Side-chain replacements in a nanobody against a LysR-family regulator

The target was a LysR-family transcriptional regulator (H-NS-dependent flhD regulator) from Gammaproteobacteria.

Target sequence: MDTELLKTFLEVSRTRHFGRAAESLYLTQSAVSFRIRQLENQLGVNLFTRHRNNIRLTAAGEKLLPYAETLMSTWQARPQGGGAYLTT

Starting nanobody (the binder), numbered sequentially along the chain: ELQLVESGGGLVQAGGSLTVSCAASGFTISDYEMHWSRQAPGKERELVATIDSDGETLYADTVKGRFTISRDNAKNTLYLQMNSLKPEDTAMYYCARYNMEDELGNYWGQGTQVTVSG

Predicted structure:
């Protein structure tokens, strides 16, 4: 799993806005959109729905969110020597 | 009734070109972001190209410079022009309507097979 795709997913989930996520990640909105669509293609499911300017997680997106948070927290919390810590 | 029907796939030699088409009915393709994706046996589906309602296009790095997504609004048809084809481009190619405003989400066609022989 490409961590950049999960990081992008987490930021869109947090901001509920592709443009604000792009600003936060130092990317264009087009790049953020492409990353999310690529992740959705890899998983075979949509993760967000958008009606006009309103972004919402799908059921699949809701299920992925805690997994992505845990995985990214584990990567950030890794000490030397490859051990892993879960953040609560 | 919403329909996406891909066609134009076939066998082509490496270095050759091919255009695949996607005829849409039940909606106007220029109102939506449209995608081409592909899937080879045993591999994950890969997003290949997108075209949004404003006509802006994006491509996967694996096809950039070789593939062109386009549409003909009068025919309500999406195209993927594939040039400089490689054996690794062999896959089932799917068009899709991507619409986050629709509770149905992505709608996929049946696919058209492209086989590139070396």
């Amino acid at each position: 799993m490409d961590t950049e795709l999960l990081k992008t997913f987490l930021e869109v989930s947090r901001t509920r806005h592709f443009g604000r996520a792009a600003e936060s990640l130092y990317l264009t909105q087009s790049a953020v959109s492409f990353r999310i669509r690529q992740l959705e293609n890899q998983l075979g499911v949509n993760l967000f729905t958008r009606h006009r300017n309103n972004i919402r997680l799908t059921a699949a997106g809701e299920k992925l969110l805690p997994y992505a948070e845990t995985l990214m927290s584990t990567w950030q919390a890794r000490p030397q020597g490859g051990g892993a810590y879960l953040t609560t | 009734e919403l329909q996406l029907v891909e066609s134009g796939g076939g066998l082509v030699q490496a270095g050759g070109s091919l255009t695949v088409s996607c005829a849409a009915s039940g909606f106007t393709i220029s109102d939506y972001e449209m995608h081409w994706s592909r899937q080879a046996p045993g591999k994950e589906r890969e997003l290949v190209a997108t075209i949004d309602s404003d006509g802006e296009t994006l491509y996967a790095d694996t096809v950039k410079g070789r593939f062109t997504i386009s549409r003909d609004n009068a025919k309500n048809t999406l195209y993927l022009q594939m040039n400089s084809l490689k054996p690794e481009d062999t896959a089932m190619y799917y068009c899709a309507r991507y619409n986050m405003e629709d509770e149905l989400g992505n709608y996929w066609g049946q696919g058209t097979q492209v086989t590139v022989s070396g």

All structures and outcomes described here were predicted computationally, and none was checked by experiment.

The first design applied T50K/M100D to the starting nanobody, the initial template, and ranked worse. In the template, binder T50 in CDR2 lay against target F34. Binder M100 in CDR3 contacted target F18, F48, T49 and R50, and its backbone hydrogen-bonded to that of R50. The variant could not be placed reliably on the target. Both replacements introduced charge beside aromatic side chains, a plausible cost, but their effects were not separated.

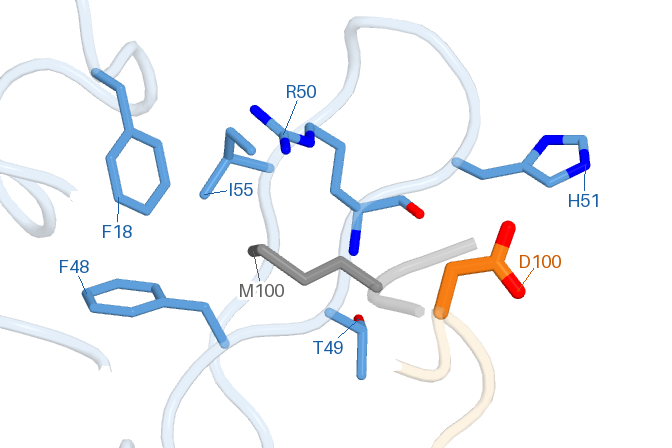
Binder M100D laid onto the template's pose near target F18, F48, R50 and I55, with the old side chain gray, the new one orange and target residues blue. Dashes in these pictures mark polar contacts in a single prediction; the text goes by what most predictions agree on, which may be fewer bonds.

M100L alone came out behind the template in the prediction. No dependable binding arrangement emerged, so the leucine's contacts were unknown. Because leucine is also hydrophobic, the result suggested that the site around target F18 and F48 preferred the longer, unbranched shape of methionine.

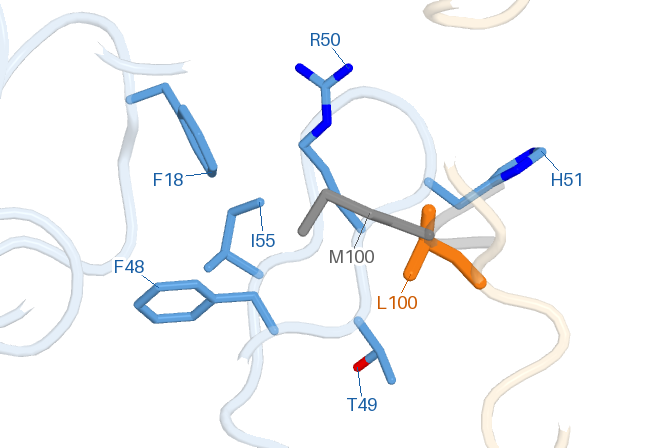
Binder M100L beside target F18, F48, T49 and R50.

With L58A in CDR2, the ranking stayed about the same, and the template was kept. Leucine had touched target S30 and F34, whereas alanine reached only F34. The leucine's contact with S30 therefore seemed to contribute little.

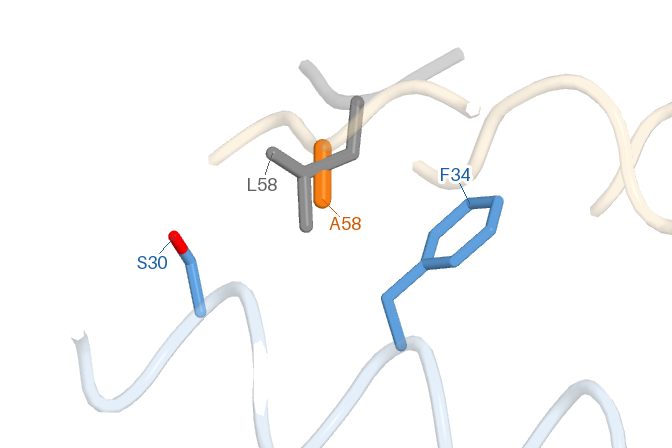
Binder L58A with target S30 and F34.

T50M/D102E ranked better and became the template. Binder M50 rested against target F34 as threonine had, perhaps offering the ring more nonpolar surface. In CDR3, D102 had made no lasting contact, while the longer E102 grazed target N46 and T49. Elsewhere, binder Y98 lost its hydrogen bond to target E40. This comparison alone could not assign the gain to either replacement.

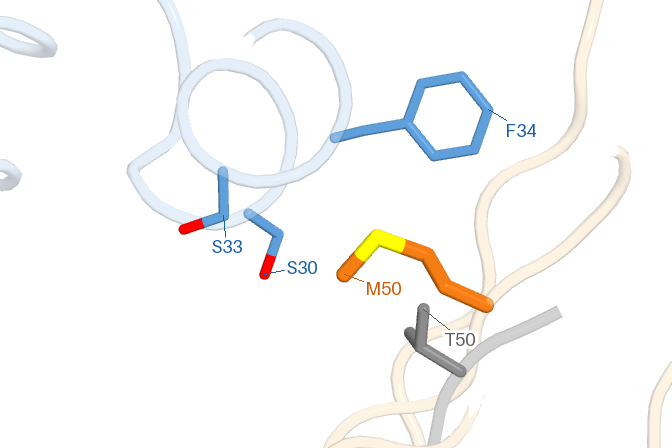
Binder T50M near target S30, S33 and F34.

Predicted affinity decreased sharply with H35G/L58W. Binder H35 in CDR1 had lain against target R37, and binder L58 against target S30 and F34, but the variant's position on the target was uncertain. Glycine removed a side chain beside R37 while tryptophan added bulk near the same helix, and either could have disturbed the fit.

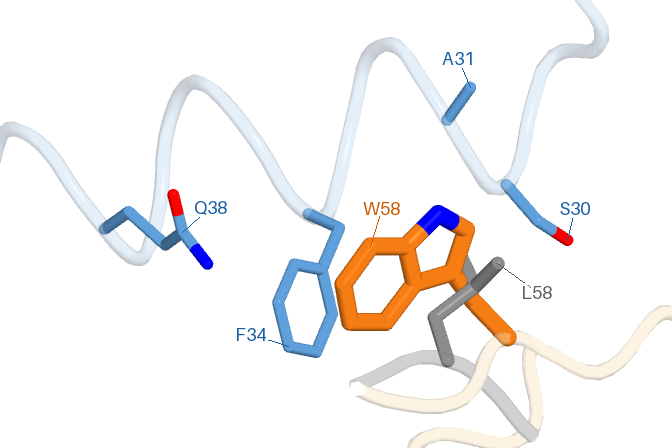
Binder L58W with target S30, A31, F34 and Q38.

E33K/L58M was computed to be unfavorable. Binder E33 in CDR1 had formed a salt bridge with target R37, and lysine would set one positive charge against another. Repulsion was a likely explanation, although the modelled complex was too uncertain to show it, and the methionine at binder position 58 might also have contributed.

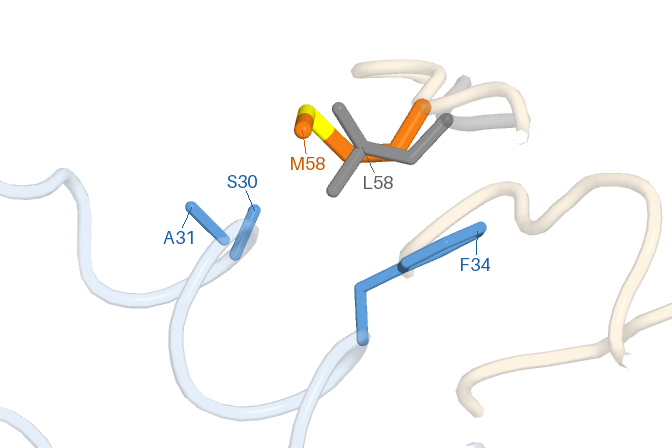
Binder L58M beside target S30, A31 and F34.

The single replacement E102N ranked worse. Glutamate had brushed target N46 and T49, whereas asparagine kept only a faint contact with T49, and binder framework residue L47 no longer touched target N41. Length or negative charge may have helped at position 102, though such light contacts explained the result only weakly.

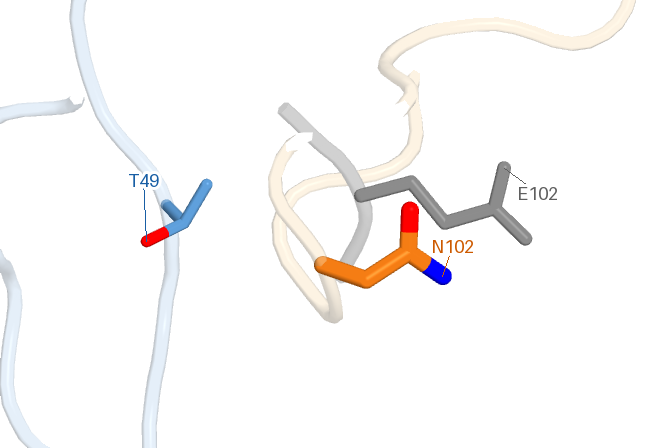
Binder E102N next to target T49.

The design carrying L58W/E101S came out behind in the prediction. Tryptophan kept the contact with target F34 but not with S30. In CDR3, binder E101 had made a salt bridge with target R50, while serine only skimmed target T49 and R50. Binder E103 also lost contact with target T58. Binder Y98 regained its hydrogen bond to target E40 and binder M100 gained contact with target F48, but these additions apparently did not offset the losses.

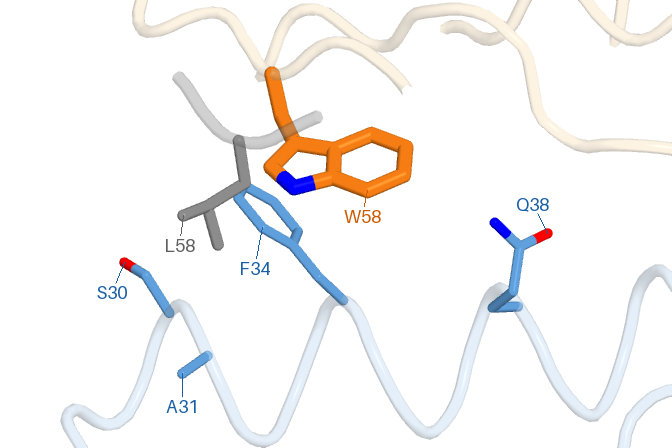
Binder L58W among target S30, A31, F34 and Q38.

E33Q ranked far worse, with no trustworthy placement on the target. Glutamine is close to glutamate in size and can still form hydrogen bonds, but it lacks the charge needed for a salt bridge with target R37. Since nothing else was replaced, this design pointed strongly to a need for negative charge at binder position 33.

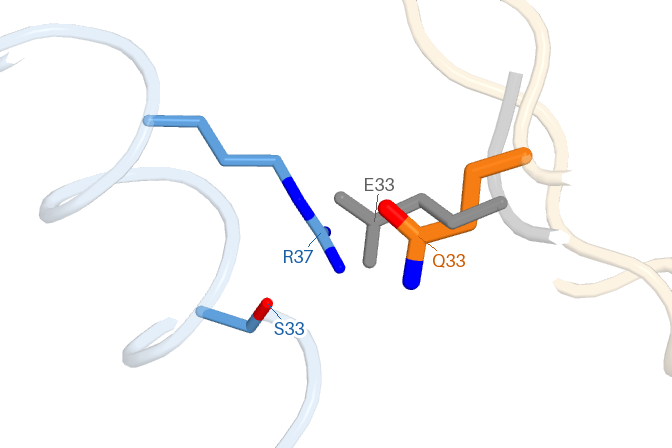
Binder E33Q with target S33 and R37.

E33R/E103I was computed to be strongly unfavorable. In the template, binder E33 had paired with target R37, and binder E103 in CDR3 had rested on target T58. The new contacts could not be established. Charge reversal at position 33 fitted the pattern of the lysine and glutamine variants, while the isoleucine's own effect remained unknown.

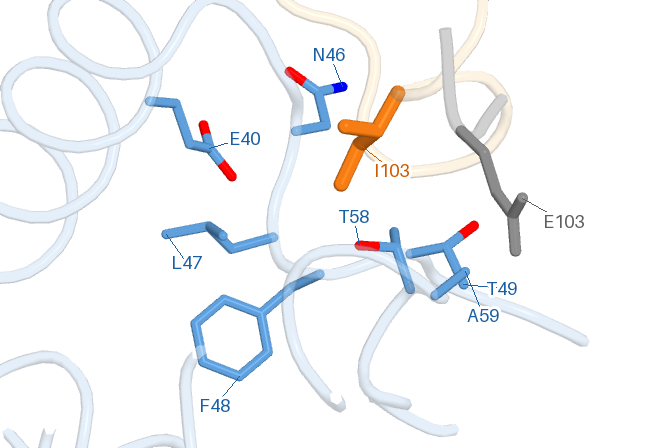
Binder E103I laid onto the template's pose near target N46, T49, T58 and A59.

Predicted affinity was essentially unchanged by L58V, and the template retained leucine. Valine touched target S30 and F34 just as leucine had, although binder L47 lost its contact with target N41. Together with the alanine variant, this indicated that binder position 58 tolerated smaller nonpolar side chains.

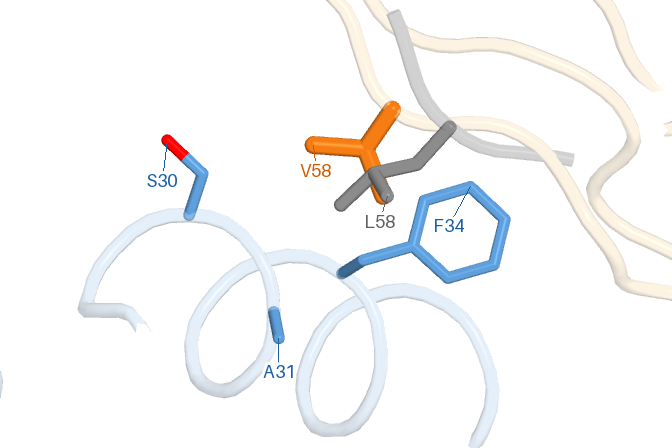
Binder L58V near target S30, A31 and F34.

M50T/L58A ranked worse than the template. Threonine still met target F34, and alanine here reached target S30 and F34. Binder M100 gained contact with target F48, while binder L47 lost target N41. Because L58A had been neutral in the starting nanobody, the decline probably came from losing M50, whose longer, less polar side chain may have covered the F34 ring better.

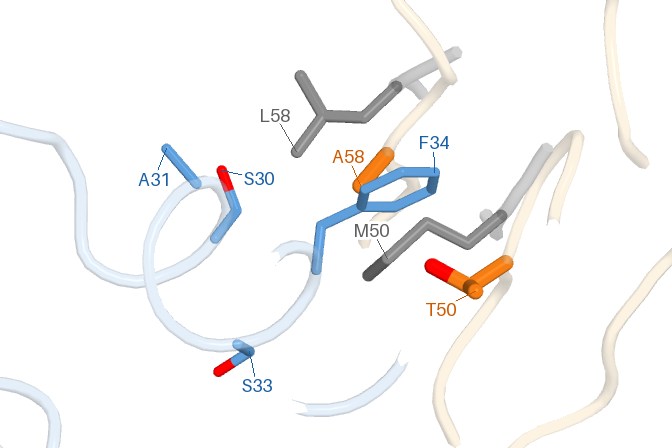
Binder M50T and L58A with target S30, A31, S33 and F34.

Combining M50T/M100L decreased predicted affinity. Binder T50 made no persistent contact with the target. Binder M100 had lain against target F18, T49, R50 and I55, with backbone hydrogen bonds to T49 and R50, but leucine merely touched R50. New contacts, from binder E33 to target R37 and from binder R45 and W108 to target N41, did not appear to compensate. The result agreed with the earlier designs that had removed either methionine.

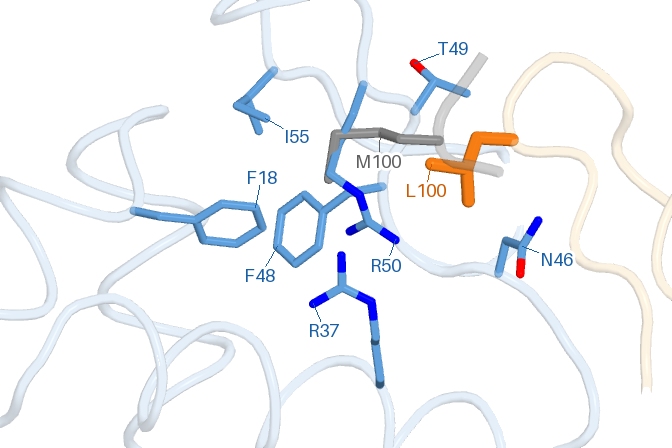
Binder M100L among target F18, F48, T49, R50 and I55.

D52K/M100H came out ahead in the prediction and was carried forward as the template. In CDR2, binder K52 hydrogen-bonded to target S30, as aspartate had. Binder H100 kept the contact and backbone pairing with target R50, but gave up the interactions with target F18, T49 and I55. These contacts did not explain the improvement.

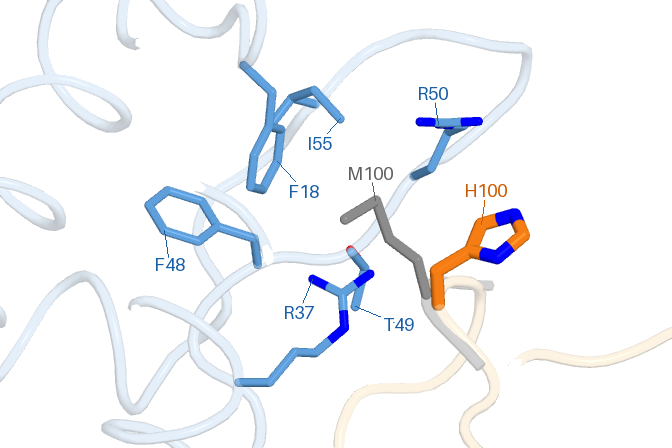
Binder M100H near target F18, T49, R50 and I55.

Predicted affinity increased with H100M, and this design became the template. Methionine settled against target F18, F48, T49, R50 and I55, kept the backbone pairing with R50 and restored the backbone hydrogen bond to T49. Target N46 gained a hydrogen bond from binder N106 and lost a backbone one from binder E102. The design differed from the T50M/D102E template only by D52K, so the lysine was itself favorable in the prediction and had outweighed a cost from histidine.

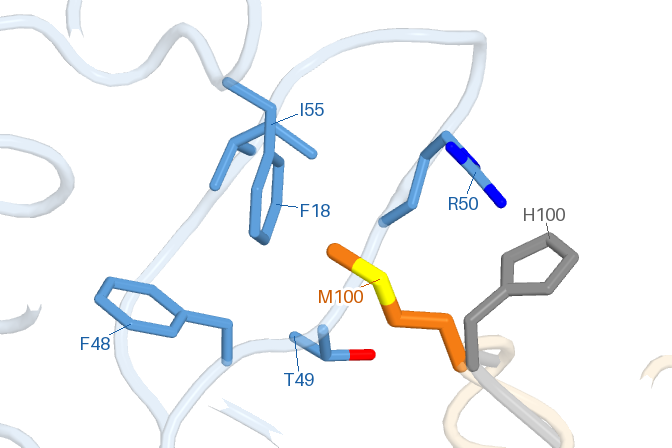
Binder H100M with target F18, F48, T49, R50 and I55.

M100Y ranked worse. Tyrosine preserved the backbone hydrogen bonds to target T49 and R50 and still lay against R50, but lost the packing with target F18, F48, T49 and I55. As with histidine, a rigid ring seemed unable to follow methionine into this largely hydrophobic site, and backbone bonding did not make up the difference.

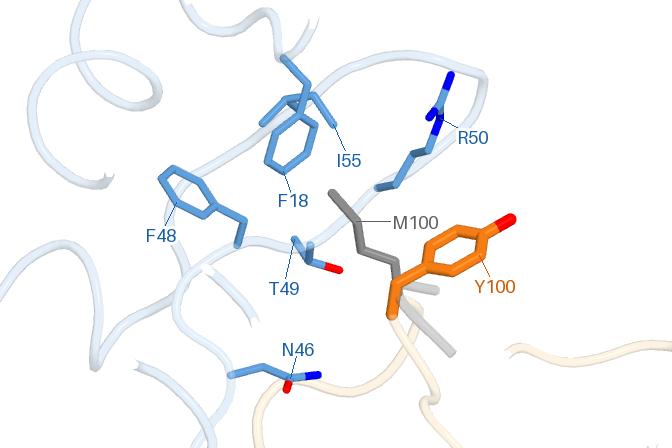
Binder M100Y beside target F18, F48, T49, R50 and I55.

L58H/E101W fell far behind in the prediction. Histidine retained the leucine's contacts with target S30 and F34. Binder E101 had only lightly touched target T49 and R50 in this template, whereas tryptophan lay along target R50, H51 and R52, so broader contact did not mean a better rank. Losing an acid near this basic stretch, or placing a polar ring beside F34, might have been responsible, but the contacts did not settle the matter.

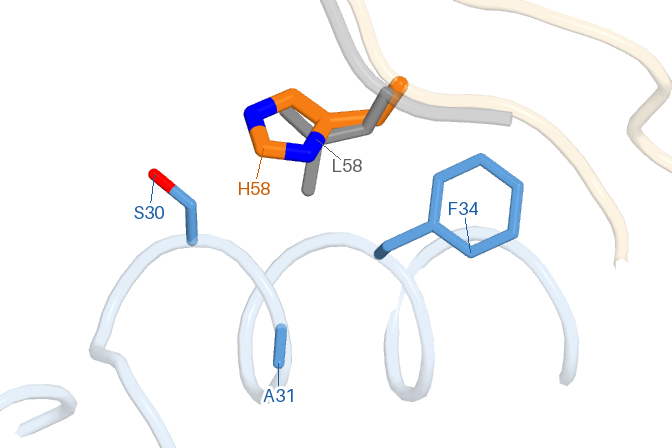
Binder L58H with target S30, A31 and F34.

M50L/L58F was computed to be highly unfavorable. Binder L50 still touched target F34, and binder F58 still touched target S30 and F34, but binder K52 lost its hydrogen bond to S30. A branched side chain and a larger ring may together have crowded this part of the helix, though neither replacement was tried alone.

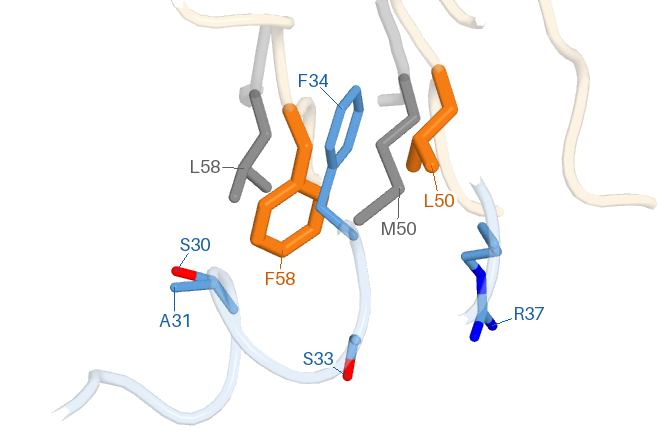
Binder M50L and L58F near target S30, S33, F34 and R37.

The best design overall was the template obtained with H100M. It carried T50M/D52K/D102E relative to the starting nanobody, ranked far better than that sequence and had a confidently predicted interface.

Its sequence was: ELQLVESGGGLVQAGGSLTVSCAASGFTISDYEMHWSRQAPGKERELVAMIKSDGETLYADTVKGRFTISRDNAKNTLYLQMNSLKPEDTAMYYCARYNMEEELGNYWGQGTQVTVSG

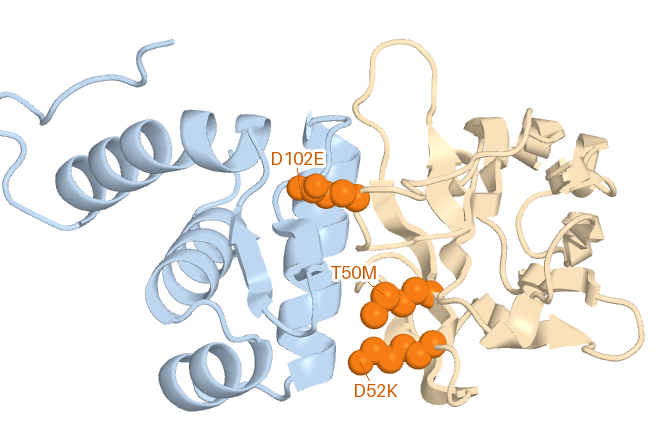
The whole final complex, with the target pale blue, the binder pale orange and the side chains of T50M, D52K and D102E as orange spheres.

The predictions favored a binder that engaged both the target helix running through S30 to Q42 and the strand around F48 to R50. On the helix, the clearest preference was for a negative charge at binder position 33, where glutamate paired with target R37, which binder H35 and Y98 also contacted. Target F34 appeared best served by methionine at binder position 50 and a small or medium aliphatic residue at 58, alongside framework L47 and A60. Lysine was preferred to aspartate at binder position 52, near target S30, and binder S37 and R45 supplied hydrogen bonds to target N41.

On the strand, the predictions favored methionine at binder position 100, which combined backbone hydrogen bonds with a flexible hydrophobic reach toward target F18, F48 and I55. Glutamate ranked above asparagine at binder position 102 and seemed worth keeping at 101. The replacements to avoid were those that neutralized or reversed the charge of binder E33, or exchanged M100 for leucine or a ring. Designs with glycine at binder position 35 or an aromatic residue at 58 also ranked lower, but always carried another replacement, so those warnings were less certain.